Editing a nanobody against an Nlp family transcriptional regulator

The target is an Nlp family transcriptional regulator from Rhodobacterales: MSVDLQRHELIKFRLRSGGSSFAQVARTEGVLPSSVTVVSQGYRRSHRIQAAIARALGTTAQELFPERYPAKEDDMQK

The starting nanobody, numbered sequentially along its chain: QLQLVESGGGLVQAGGSMRLSCAASGFVFILRMGWHRQAPGKQRELVAKISFKKTDYDDSVKGRFTISRDNTKNTVYLQMNSLKVEDTAVYYCAARVIDDYRTEDYWGQGTQVTVSS

The predicted pose of the binder on its target:
Amino acid sequence: MSVDLQRHELIKFRLRSGGSSFAQVARTEGVLPSSVTVVSQGYRRSHRIQAAIARALGTTAQELFPERYPAKEDDMQK
Amino acid sequence: QLQLVESGGGLVQAGGSMRLSCAASGFVFILRMGWHRQAPGKQRELVAKISFKKTDYDDSVKGRFTISRDNTKNTVYLQMNSLKVEDTAVYYCAARVIDDYRTEDYWGQGTQVTVSS
């Protein structure tokens, strides 16, 4: 339920800089581009789409969207 | 590639306040920034960290320290209030970033904070 349009725009910019896009992520996953957009913005949650976005950036869904995953252990260690 | 520059440390009396700043140079995707501290003879420990919508604090500083971030300047701040002698340490800024499709961790050189009784 946490919308973060600033992070969304940073993701969008970073994907385009690397020659990708939300549309390319959508094609790879077989989902609508609008689904990728609303998941990136935070209006919808989907681990599959979150993981796909994170993979395209070279990170994990937990690192990119930490507020959307339960704290399995105290992240205070790093 | 990325440089972290801390500032704001120094000497302060117990009960006082101090604000640390850490500026990240370069244009990178910053996943999170934070502060660690190392007191003499002790291991370095996390003090506070901030990502997009999430802040986390060590229990020993909760209610006294506040971490914040100015995304327009790629700068993180640590406001330290009600300082105690046991807060004396070198404070290090840290950042986890995405650099060339990899996550990388960067550290500042540290700034001394000394709290006198």

All structures and outcomes here are computed rather than measured, and real binding may differ.

1. S51Q lengthens a serine in the binder's CDR2 loop that only grazes target P66. The edit is expected to strengthen the complex and is kept, giving a new parent for further edits. Q51 rests against P66 and hydrogen-bonds to both the backbone and side chain of target E63, while binder F52 gains contact with target L64 and P66. Glutamine probably spans a gap that serine cannot.

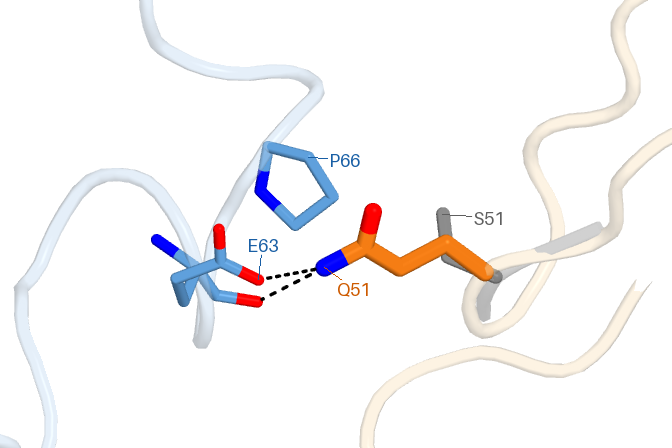
S51Q beside target E63 and P66, with the old side chain gray, the new one orange and target residues blue. These views use one predicted model apiece and draw its polar contacts as dashes; some don't hold up in repeat predictions, and the text doesn't count them.

2. D100P replaces a CDR3 aspartate in marginal contact with target R14. The calculations indicate that it disfavors complex formation, so the parent stands. P100 meets R14 just as lightly, and binder K54 gains contact with target P66. These contacts do not explain the loss, though proline may constrain the loop unfavorably.

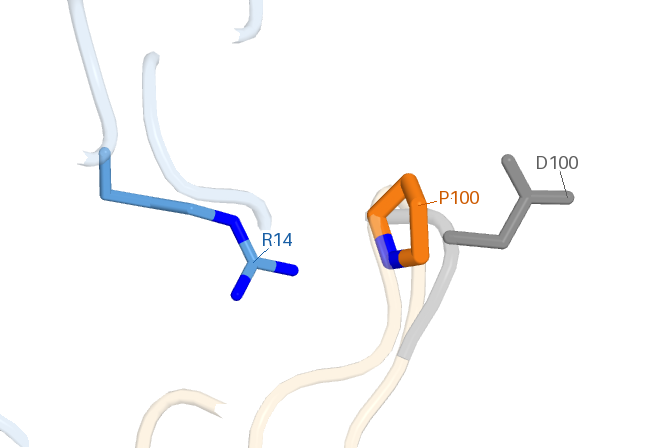
D100P beside target R14.

3. Y101F removes the hydroxyl from a CDR3 tyrosine lying against target L57. Computed binding is about the same, and the edit is not kept. F101 lies against target G18 instead, and binder K54 again reaches target P66. The hydroxyl appears to contribute little.

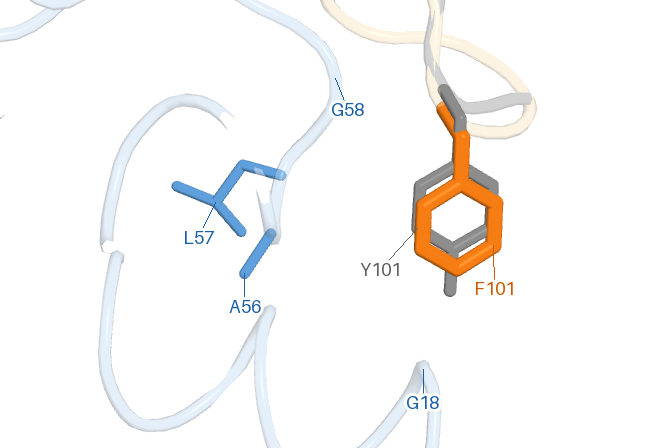
Y101F with target G18, A56, L57 and G58.

4. K53L replaces a CDR2 lysine that contacts target D4 and hydrogen-bonds to the backbone of target V3. A stronger complex is expected, and this design becomes the parent. L53 gives up the hydrogen bond but fits against target S2, D4 and E67, while binder K54 and Y101 gain target P66 and G58, respectively. Despite the acidic neighbors, nonpolar packing seems more useful here than positive charge.

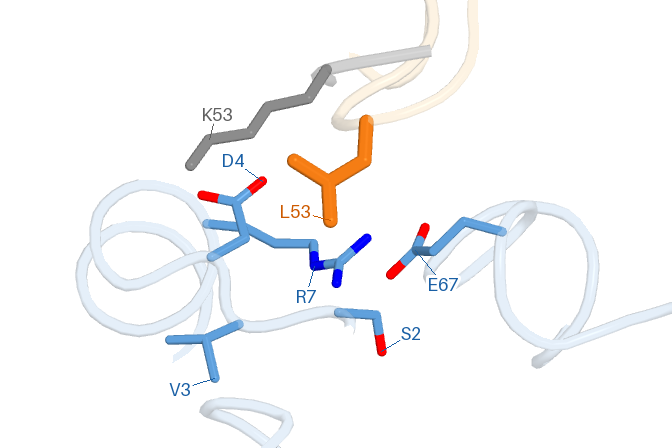
K53L with target S2, V3, D4, R7 and E67.

5. F29I puts a branched aliphatic side chain in place of a CDR1 ring seated among target L10, I11, R14 and L64. The calculations indicate that it strongly disfavors complex formation, and F29 stays. I29 retains L10 and R14 and reaches target L57, but loses I11 and L64. The broad ring probably covers this largely hydrophobic helical surface more fully.

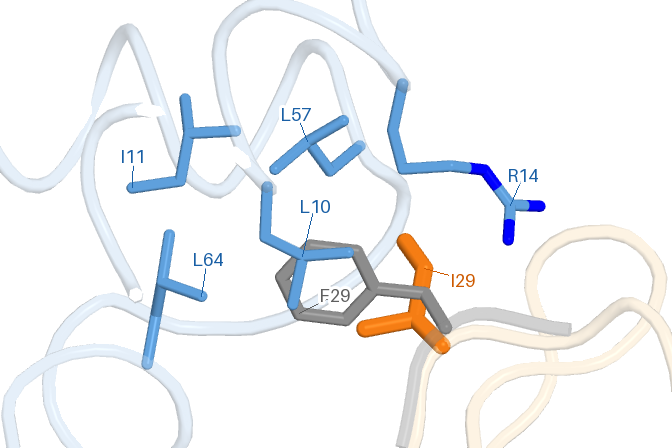
F29I with target L10, I11, R14, L57 and L64.

6. L53G removes the CDR2 side chain that meets target S2, D4 and E67. Computed binding is much weaker, so the parent keeps L53. G53 makes no lasting contact, and binder Y101 trades its packing against target L57 and G58 for a hydrogen bond to the backbone of target G18. Lost packing and a more flexible loop may both contribute.

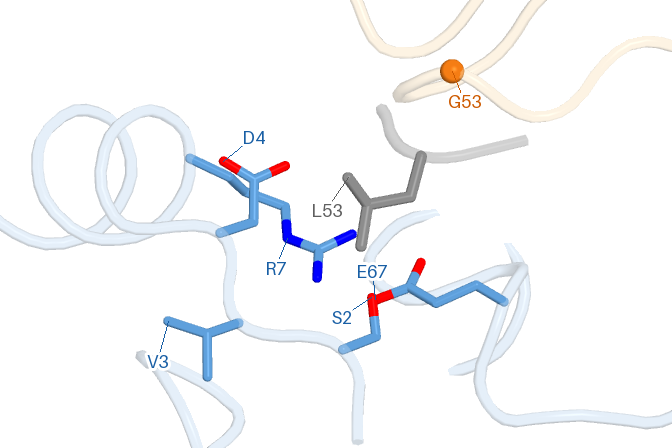
L53G with target S2, V3, D4, R7 and E67.

7. D58Y exchanges a CDR2 aspartate that has no persistent target contact for an aromatic residue. It is expected to leave the complex essentially unchanged and is not adopted. Y58 also finds no stable partner, which suggests that this position lies outside the working interface.

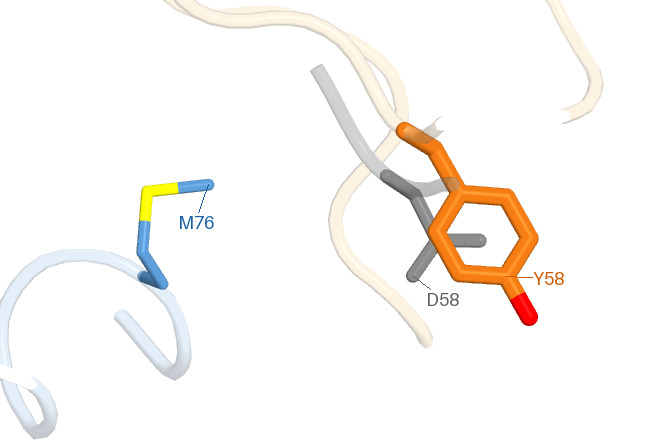
D58Y with target M76.

8. K54V shortens and neutralizes a CDR2 side chain resting on target P66. The calculations indicate that it favors complex formation, and it joins S51Q and K53L in the parent. V54 keeps P66 and adds target E67. A compact, branched side chain may settle against the proline ring with less loss of freedom than a flexible lysine.

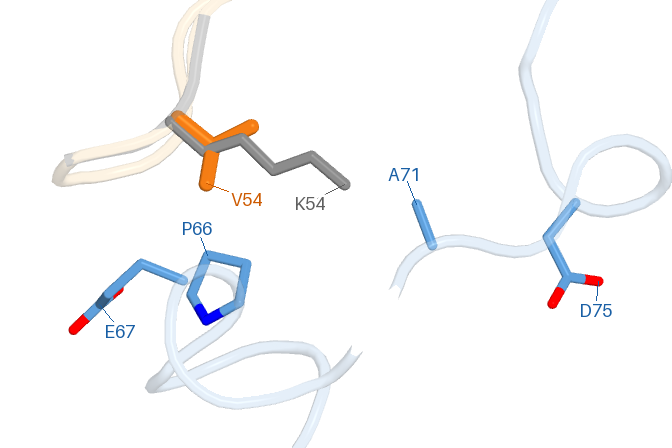
K54V with target P66, E67, A71 and D75.

9. D56G strips the side chain from a CDR2 aspartate that brushes target Q77. Computed binding is essentially unaltered, and the parent is retained. G56 has no consistent contact with the target, so the light touch on its C-terminal tail seems dispensable.

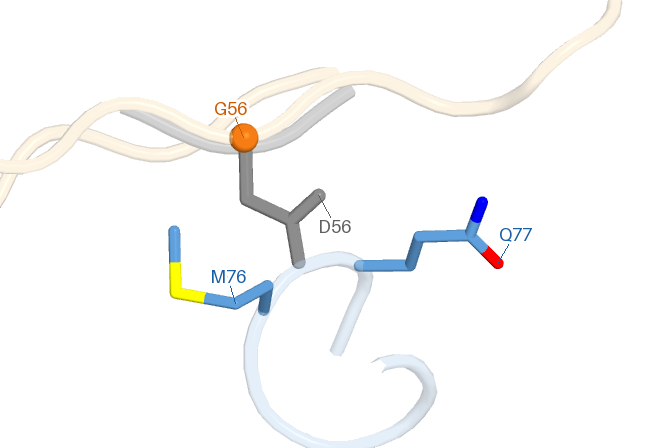
D56G with target M76 and Q77.

10. F29V substitutes a small branched residue for the CDR1 ring contacting target L10, I11, R14 and L64. It is expected to weaken the complex and is discarded. V29 holds only L10 and R14, and a backbone hydrogen bond to R14 passes from binder I98 to binder F27. As with isoleucine, losing I11 and L64 is the likely cost, although the contacts do not establish why this penalty is milder.

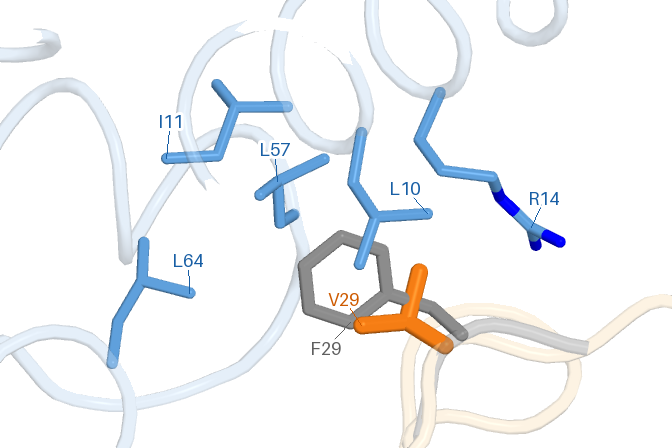
F29V with target L10, I11, R14, L57 and L64.

11. L53V shortens the CDR2 leucine lying against target S2, D4 and E67. The calculations indicate that it disfavors complex formation, and L53 remains. V53 still meets D4 and E67 but no longer reaches S2. Nonpolar character alone therefore seems insufficient, and leucine's length probably matters too.

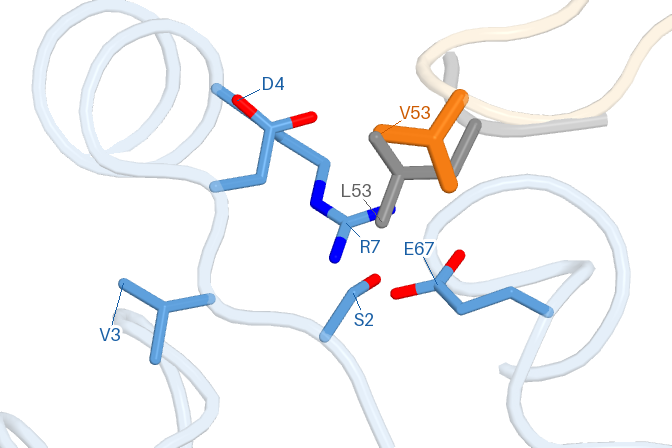
L53V with target S2, V3, D4, R7 and E67.

12. R96H replaces the CDR3 arginine that forms a salt bridge with target E63. Computed binding is about the same, so the parent keeps R96. H96 hydrogen-bonds to E63, binder R32 gains a salt bridge with it, and binder Q51 loses its hydrogen bond to that side chain. The exchange of partners around the carboxylate may offset the missing arginine.

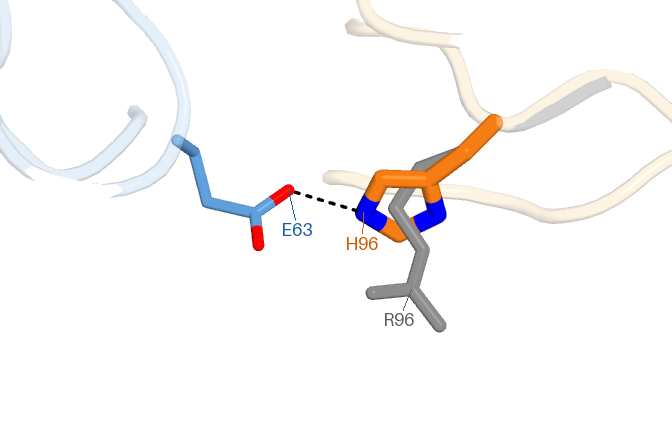
R96H beside target E63.

13. Y101F is tried on the current parent, where the CDR3 tyrosine rests against target L57 and G58. The complex is expected to remain much as it is, and the edit is again left out. F101 preserves both contacts, suggesting that the ring provides them without help from the hydroxyl.

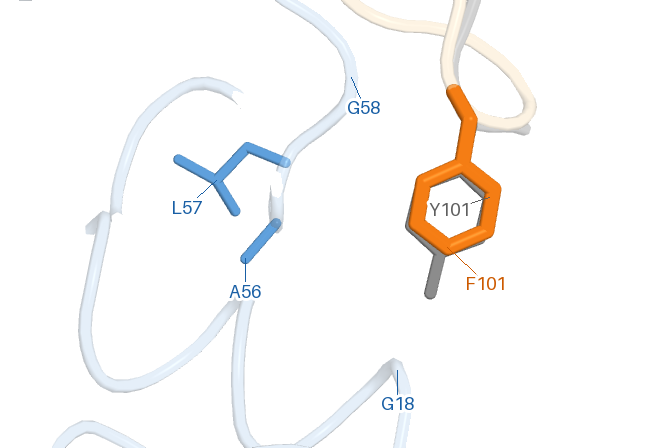
Y101F with target G18, A56, L57 and G58.

14. L31R introduces a long, positive side chain where a CDR1 leucine contacts target E63 and L64. The calculations indicate that it strongly disfavors complex formation, and the parent stands. The variant cannot be placed reliably on the target, so its contacts are unknown. Even with E63 nearby, the site may be too confined or too nonpolar for arginine.

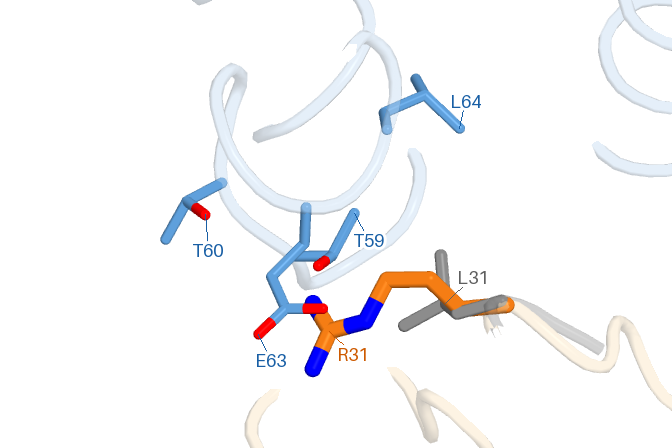
L31R laid onto the parent's pose, with target T59, T60, E63 and L64.

15. F27L makes an aliphatic residue of the CDR1 phenylalanine that leans on target F13. Computed binding is roughly unaltered, and F27 is retained. L27 loses F13 and only skims target R14, so this pairing of aromatic rings appears to add little.

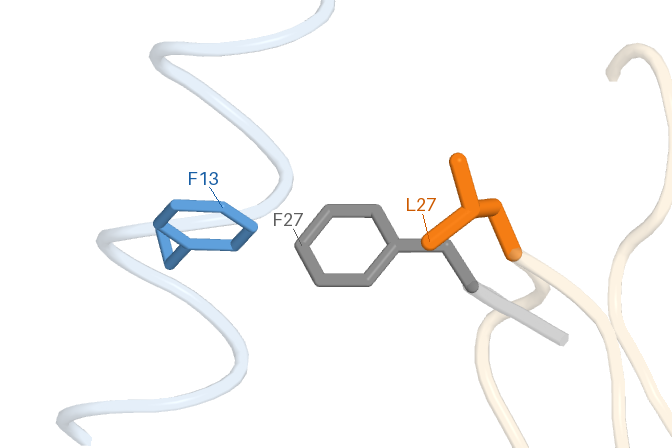
F27L beside target F13.

16. V54E places a carboxylate where the CDR2 valine meets target P66 and E67. It is expected to weaken the complex greatly and is rejected. E54 still contacts E67, bringing like charges together. Binder L53 also loses target S2 and E67, and binder Y101 loses target L57. Repulsion probably unsettles the packing beyond the edited position.

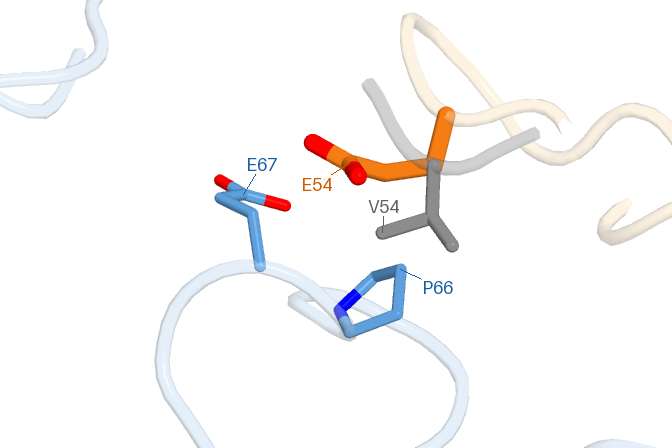
V54E beside target P66 and E67.

17. L53R returns a positive charge to the CDR2 position whose leucine contacts target S2, D4 and E67. The calculations indicate that it disfavors complex formation, and it is not kept. R53 loses that packing and, like the original lysine, hydrogen-bonds to the backbone of target V3. Binder Y101 leaves target L57 and hydrogen-bonds to the backbone of target G18. Neither basic residue forms a salt bridge from position 53, which may explain why leucine's packing is preferred.

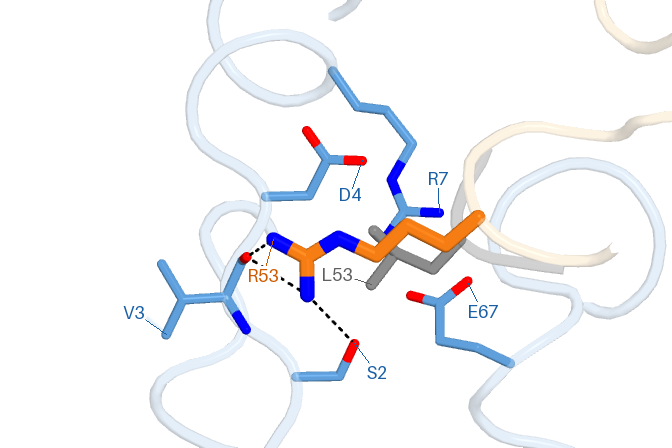
L53R with target S2, V3, D4, R7 and E67.

The best design carries S51Q+K53L+K54V, all in CDR2. It is predicted to bind far better than the starting nanobody, and its interface is modelled with confidence.

Its sequence is: QLQLVESGGGLVQAGGSMRLSCAASGFVFILRMGWHRQAPGKQRELVAKIQFLVTDYDDSVKGRFTISRDNTKNTVYLQMNSLKVEDTAVYYCAARVIDDYRTEDYWGQGTQVTVSS

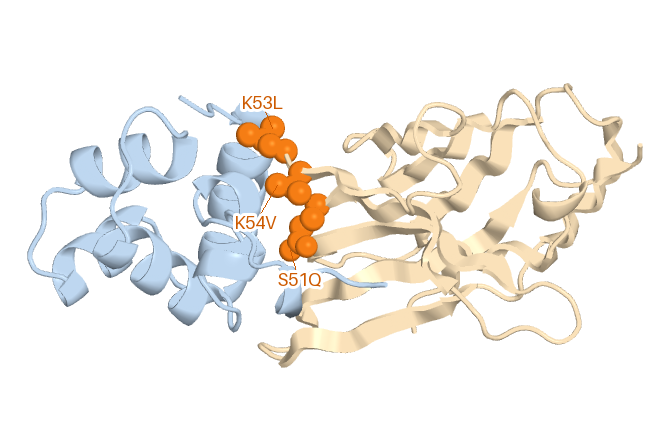
The final complex, with the target pale blue, the binder pale orange and the S51Q+K53L+K54V side chains as orange spheres.

The predictions favor a binder that combines close nonpolar packing with polar partners for target E63. In CDR1, they favor an aromatic ring at 29 to cover target L10, I11, R14 and L64, and leucine at 31. In CDR2, they favor glutamine at 51 to hydrogen-bond to E63, leucine at 53 to span target S2, D4 and E67, and valine at 54 against target P66 and E67. Binder F52, I98 and framework N71 also contact the target, but their preferences are untested. Binder positions 27, 56, 58, 96 and 101 tolerate the edits tried, without predicted gain. The predictions argue against smaller aliphatic residues at 29, arginine at 31, shorter or basic residues at 53, negative charge at 54 and proline at 100.